The target was a bacterial formamidopyrimidine-DNA glycosylase, a DNA repair enzyme: MPELPEVETVRRALAQHLCGQEVTAVQVLNPRLRMAVDARALAGLVGLPLQAVNRRGKYLLLLFSGRILVCHLGMSGRFSLSLPGEELPAHTHVVFAFTSRQRLVYVDPRRFGLLLLVDREELIPFFPLGPEPTDVSAVEQQLLVAKKRSKSPVRNVLLDQKIIAGVGNIYANEALFAAGIRPQTPMGRLTRKQISALSVALRQVIERAIAAGGTTLKDGSFRNALGDPGYFAVDLAVYDREGQPCVRCGKGIRRLVLTGRSAYFCPSCQH

The starting binder was a nanobody, numbered sequentially along its chain: DVQLQASGGGSVQAGGSLRLSCVASQNLNNFFQLGWYRQVPGSQRERVALIDMEGIVYAGSVEGRFTISRDNAKNSIYLQMNNLKPEDSAVYYCRALRTRSYWGQGTQVTVSS

Co-folded model of the target and the binder:
Amino acid sequence: MPELPEVETVRRALAQHLCGQEVTAVQVLNPRLRMAVDARALAGLVGLPLQAVNRRGKYLLLLFSGRILVCHLGMSGRFSLSLPGEELPAHTHVVFAFTSRQRLVYVDPRRFGLLLLVDREELIPFFPLGPEPTDVSAVEQQLLVAKKRSKSPVRNVLLDQKIIAGVGNIYANEALFAAGIRPQTPMGRLTRKQISALSVALRQVIERAIAAGGTTLKDGSFRNALGDPGYFAVDLAVYDREGQPCVRCGKGIRRLVLTGRSAYFCPSCQH
Amino acid sequence: DVQLQASGGGSVQAGGSLRLSCVASQNLNNFFQLGWYRQVPGSQRERVALIDMEGIVYAGSVEGRFTISRDNAKNSIYLQMNNLKPEDSAVYYCRALRTRSYWGQGTQVTVSS
Repeated sequence: MPELPEVETVRRALAQHLCGQEVTAVQVLNPRLRMAVDARALAGLVGLPLQAVNRRGKYLLLLFSGRILVCHLGMSGRFSLSLPGEELPAHTHVVFAFTSRQRLVYVDPRRFGLLLLVDREELIPFFPLGPEPTDVSAVEQQLLVAKKRSKSPVRNVLLDQKIIAGVGNIYANEALFAAGIRPQTPMGRLTRKQISALSVALRQVIERAIAAGGTTLKDGSFRNALGDPGYFAVDLAVYDREGQPCVRCGKGIRRLVLTGRSAYFCPSCQH
Repeated sequence: DVQLQASGGGSVQAGGSLRLSCVASQNLNNFFQLGWYRQVPGSQRERVALIDMEGIVYAGSVEGRFTISRDNAKNSIYLQMNNLKPEDSAVYYCRALRTRSYWGQGTQVTVSS
């Protein structure tokens, strides 16, 4: 499931390879996604330049003059870049052809993604999301409010897009490890010092993951797997490592389930 | 070709409650965002409450007093307004967003001291 670092890598790749080009054709092979893809609306992109690729949380925003294509990768959504004549991947939903003859291909086996064309003036009020996770002071303030108001485990608070944008289960667990905090800890039990440490750790974990994505962009391997978390060369400390030795102390990583999702932690390093 | 029909406004004394309703001409799942806005003459419309795929957001001035909800079977969204204050007096508009915003015709809420 793509999180902010994976989406930011997609943003950079699309901006680098496609900005300044015009759409020459749009083909909707399968409209079935979170919301049905509007083939007629997307056809209106033909002749428009891609002016910029922006991101807010896990949303990609492709700016086409007065229109914005809002993309969310959901659980299994990804982009690839292809050339005419190359075989399209299984589960291809939409193909955008550009003046360079490059094609932007959207693939989504689970069909939970979103491709929604929105008029530009509608976008500014569009995102009632929390701050970006790299804004340490804004994140700290949100967590201090949550400490007073929430009875939820801290891991679940980190997943709430209204509290902090773009953080999913991978990087929530990684940030809690870096901050030395157990994922089941109720928000109200965190000290102000722990909240400050968590805010800094979250920025560091997210920035490291984005940097790893930048290495992948340079070697060109991104073309077939944009948005796939396994695509990054990021060494995970705890996520999906139950029973494996902690990278810091060697003790076995433990797993527990919080509200239907796995959480991972080192019982020696996290309190 | 999206139509929204708002209703449920009226006059109430401070501390009272009202429930606004908005019926859409289409399935609510066809829309990315659903919400309630309000406008006082001479001011811009302001967001009161919003539902999207990330959850629910309220304006700070109404949080804890107002509740937005939806009933997909009836293609309807609601705004339960409790502990109303004179400052809540406005025309309330429902909104549905897809490619563009679609707006209801508005329903007047008047809260007297």

The target site combined a largely hydrophobic strand surface (Y59, L114, L116) with a loop carrying F126, F127 and P128, and included the charged residues D119, E122, R149 and K162. Nothing was measured in the lab: every structure and outcome was a computed prediction.

## Candidate 1: position 57

Replacing V with E at position 57, in the binder's CDR2, sharply decreased predicted affinity. Valine had rested against target P128 and K162, whereas the variant could not be placed reliably. A charge may have been costly against the nonpolar proline ring, even with a lysine nearby.

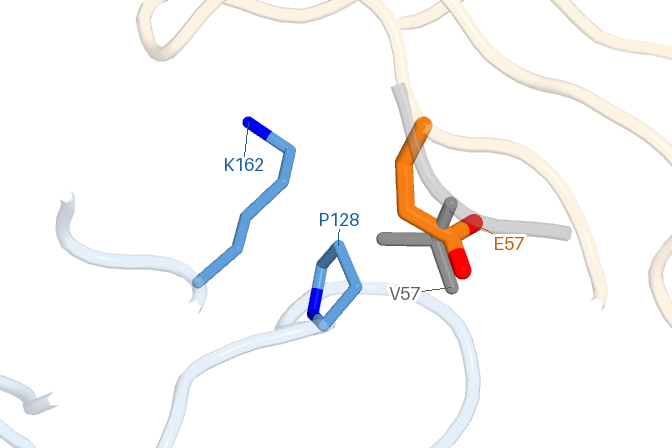
V to E at position 57, with the old side chain gray, the new one orange, and target P128 and K162 blue. The close-ups each come from a single predicted structure, whose polar contacts are dashed; some don't hold up in repeat predictions, and the text doesn't count them.

## Candidate 2: position 100

With R to Q at position 100, in CDR3, the modelled interaction got much weaker. Arginine had only grazed target D119 and E122, yet the variant had no dependable binding orientation. Attraction to these acidic residues, which needs no close contact, may have mattered.

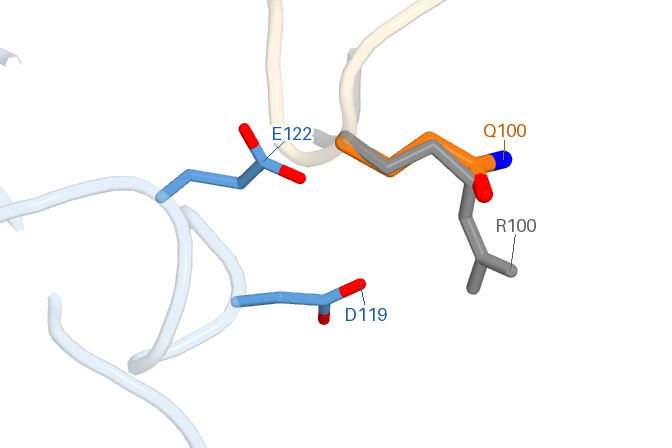
R to Q at position 100, overlaid on the earlier pose near target D119 and E122.

## Candidate 3: position 54

E to D at position 54, in CDR2, greatly reduced predicted binding. Glutamate had hydrogen-bonded to target Y59 and packed against it and Q161. Aspartate keeps the charge but is one carbon shorter, so reach may have suffered, though the variant's placement was too uncertain to tell. The starting sequence remained the best design so far.

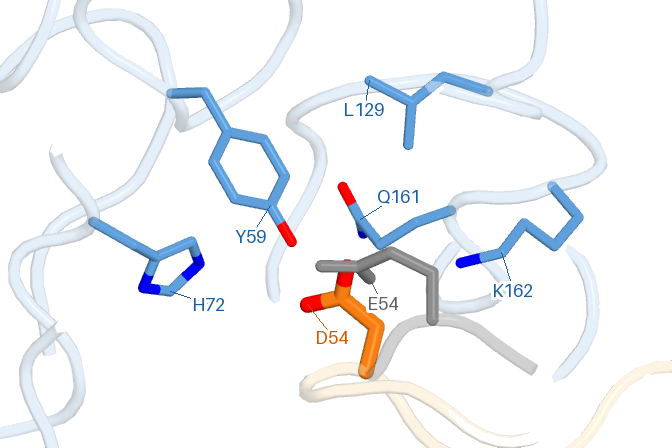
E to D at position 54, with target Y59, L129 and Q161.

## Candidate 4: positions 54 and 56

Pairing E to D at position 54 with I to T at position 56 increased predicted affinity. D54 kept the contacts with target Y59 and Q161, hydrogen bond included, and added L129. Elsewhere, binder F32 gained target F127, and binder R95 traded its salt bridge with target E122 for a hydrogen bond to that residue's backbone.

Only T56 separated this candidate from the previous one, so the smaller, more polar residue helped when D54 was present. Its own contacts did not explain why: like isoleucine, it merely brushed target K162. Both replacements were carried forward.

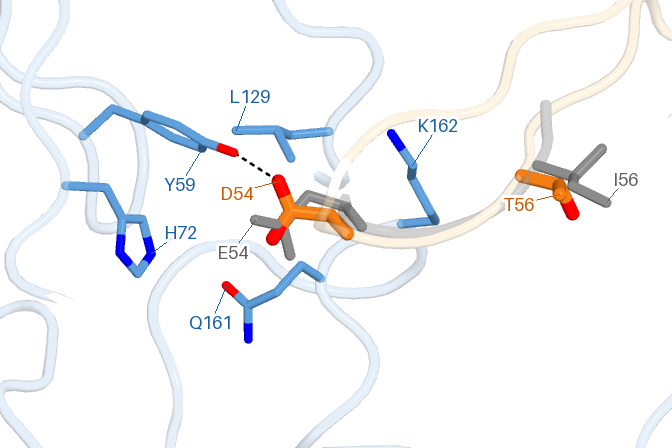
E to D at position 54 and I to T at position 56, with target Y59, L129, Q161 and K162.

## Candidate 5: positions 32, 55 and 99

Together, F to L at position 32, G to Y at position 55 and T to I at position 99 were predicted to destabilize the complex severely. F32, in CDR1, had nestled among target Y59, L114, L116 and F127. Binder T99 had hydrogen-bonded to the target backbone at L117 and D119, while G55 had hardly met the target. No trustworthy arrangement emerged, and the lost ring, lost hydroxyl or added bulk could each have been responsible.

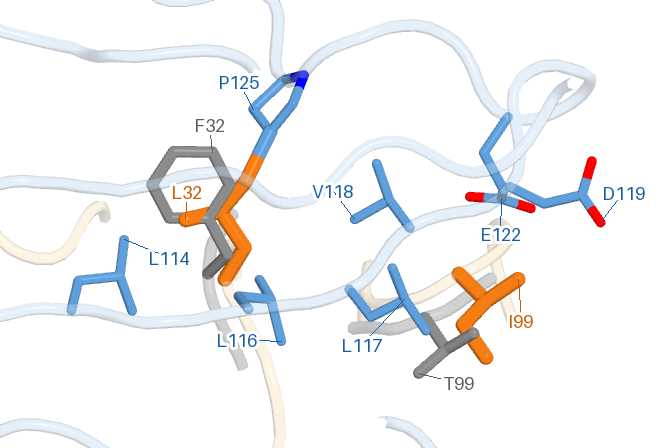
F to L at position 32 and T to I at position 99, with target L114, L116, L117 and D119.

## Candidate 6: position 33

Q to F at position 33, in CDR1, improved predicted binding. Glutamine had lain against target F126 and hydrogen-bonded to its backbone. Phenylalanine instead met target L123 and P128, suggesting that nonpolar packing could outweigh a hydrogen bond here.

Binder R47 also reached target F126, and binder R95 regained its salt bridge, while binder D54 and V57 drew back from target L129 and P128, respectively. F33 was kept.

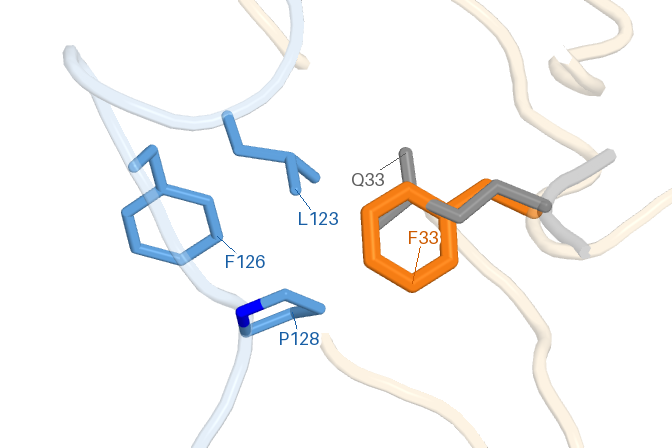
Q to F at position 33, with target L123, F126 and P128.

## Candidate 7: positions 34, 57 and 99

After L to V at position 34, V to Y at position 57 and T to S at position 99, the modelled interaction got stronger. Tyrosine lay against target P128, which valine by then only skimmed, and aromatic rings often pair well with proline. Serine lost the hydrogen bond to target L117 but kept the backbone-to-backbone one with D119.

Position 34 made no consistent target contact before or after, and binder F33 shifted from target L123 and P128 to F126. No single replacement could be credited, and all three entered the best design so far.

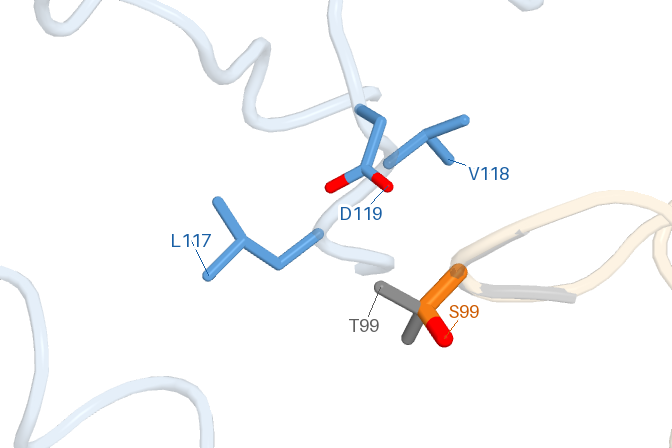
T to S at position 99, with target L117, V118 and D119.

## Candidate 8: positions 29 and 95

N to D at position 29 plus R to K at position 95 was expected to reduce affinity greatly. Either residue at position 29 only grazed target M35. Lysine, although still positive, lost arginine's salt bridge to target E122, perhaps for lack of reach. That loss was a plausible cause, but it was not tested alone.

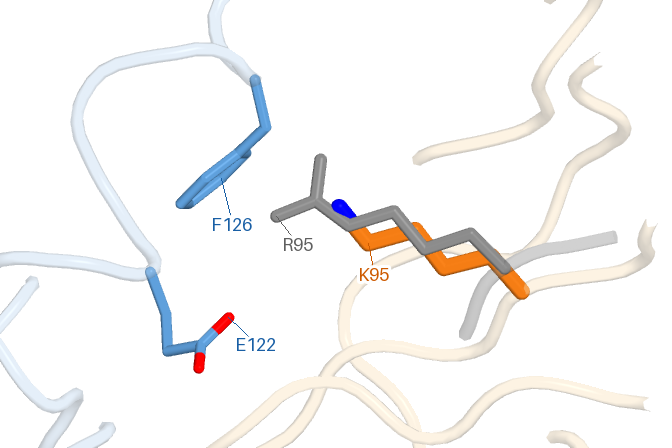
R to K at position 95, with target E122 and F126.

## Candidate 9: position 101

With S to Y at position 101, predicted affinity decreased steeply. Serine had hydrogen-bonded to target E122 through both backbone and side chain. The variant's placement was uncertain, possibly because a large ring could not fit this close polar contact.

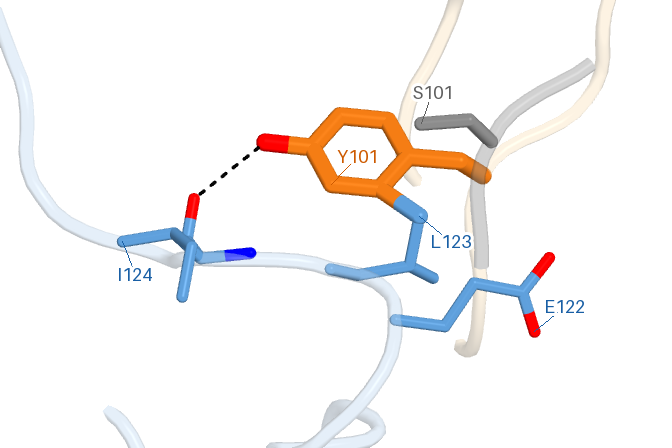
S to Y at position 101, with target E122, L123 and I124.

## Candidate 10: positions 30, 97 and 98

Combining N to S at position 30, L to F at position 97 and R to S at position 98 made the modelled interaction far weaker. Phenylalanine added target V118 and F126 to leucine's contact with E122, while binder positions 30 and 98 stayed marginal. However, binder S99 lost its backbone hydrogen bond to target D119. The ring may have displaced CDR3, or removing a positive charge may have hurt near this acidic patch.

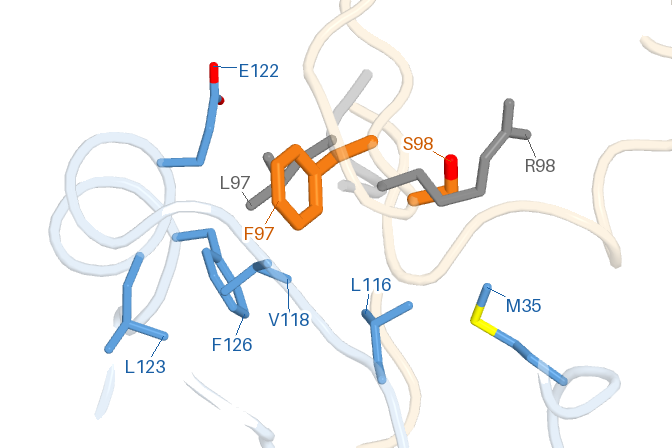
L to F at position 97 and R to S at position 98, with target M35, V118, E122 and F126.

## Candidate 11: position 52

D to E at position 52 was predicted to destabilize the complex markedly. Aspartate had formed a salt bridge with target K162, but the longer glutamate hydrogen-bonded to target Y59 instead. Binder D54 lost its hold on that tyrosine, suggesting competition between the two acids. The salt bridge from binder E63 to target R149 also disappeared.

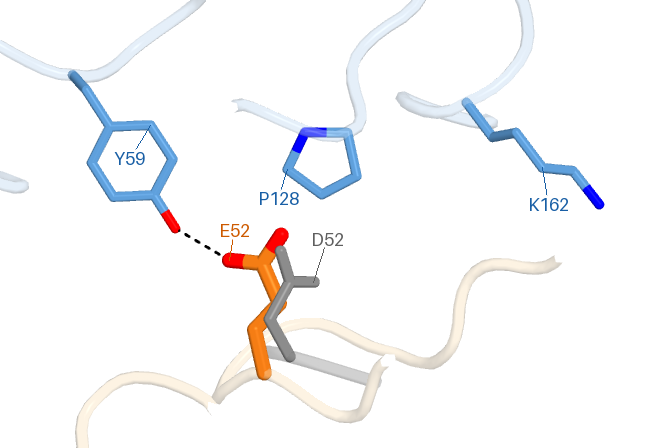
D to E at position 52, with target Y59, P128 and K162.

## Candidate 12: positions 32 and 98

F to G at position 32 with R to F at position 98 left predicted binding much reduced. The variant could not be positioned convincingly. Glycine removed the ring that had covered target Y59, L114, L116 and F127. Since binder R98 had made only glancing contacts, the missing ring was the likelier cause, though neither replacement was isolated.

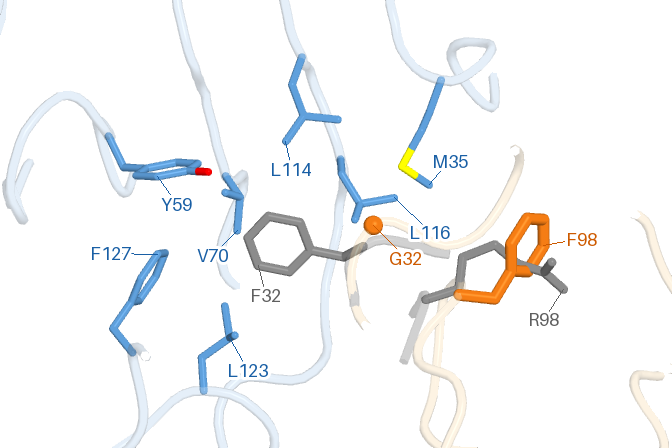
F to G at position 32 and R to F at position 98, overlaid on the earlier pose with target M35, Y59, L114, L116 and F127.

## Candidate 13: positions 33, 54 and 101

F to L at position 33, D to N at position 54 and S to N at position 101 were jointly expected to reduce affinity substantially. The old residues had engaged target F126, Y59 and E122, respectively. Without a reliable structure, the effects of losing a ring, neutralizing a charge and enlarging a serine could not be separated.

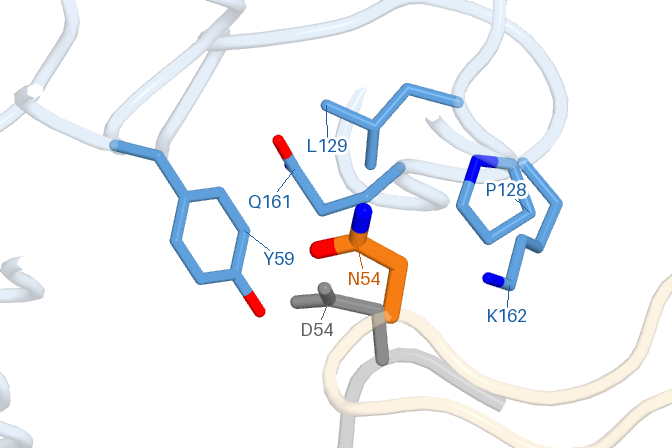
D to N at position 54, overlaid on the earlier pose with target Y59, Q161 and K162.

## Candidate 14: positions 55, 56 and 99

With G to S at position 55, T to V at position 56 and S to N at position 99, predicted affinity decreased sharply. Binder G55 and T56 had only brushed target K162, while binder S99 had bonded to the backbone of target D119. Altered loop shapes were possible, but the uncertain model offered no contacts to explain the result.

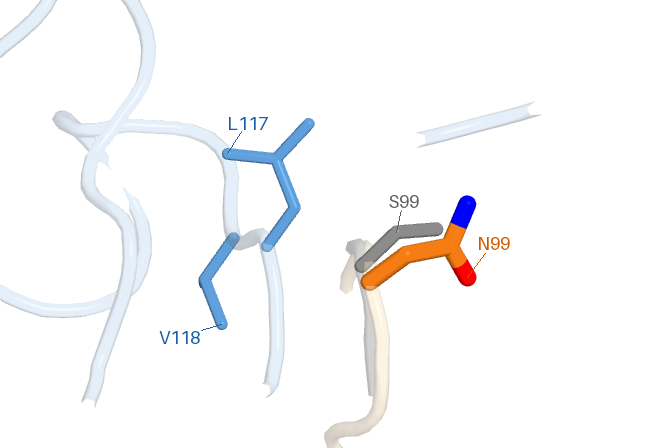
S to N at position 99, with target L117 and V118.

## The final design

Candidate 7 was the best overall: DVQLQASGGGSVQAGGSLRLSCVASQNLNNFFFVGWYRQVPGSQRERVALIDMDGTYYAGSVEGRFTISRDNAKNSIYLQMNNLKPEDSAVYYCRALRSRSYWGQGTQVTVSS

It carried the new residues F33, V34, D54, T56, Y57 and S99. Its interface was modelled with confidence, and predicted binding was greatly improved over the start.

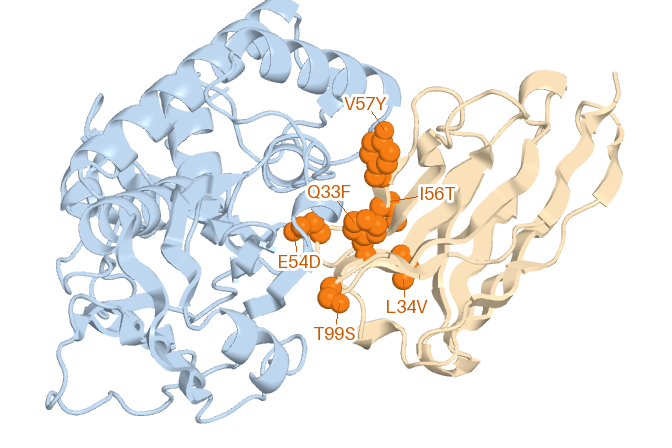
The final complex, with the target pale blue, the binder pale orange and the replaced side chains as orange spheres.

On the target's nonpolar surfaces, the predictions favored aromatic binder residues: F32 against target Y59, L114, L116 and F127, F33 against target F126, and Y57 against target P128. Binder R47, L50 and M53 added packing.

Around these, they favored closely fitted polar groups. Binder D52 paired with target K162, binder D54 (accompanied by T56) with target Y59, and binder E63 with target R149. In CDR3, R95 and a small S101 held target E122, while S99 bonded to the backbone of target D119.

The predictions argued against an acid at binder position 57, a longer acid at 52, bulk at 101 and losing arginine at 100. Less directly, combined replacements cautioned against shrinking F32, swapping R95 for lysine or crowding CDR3 at the expense of its backbone hydrogen bond.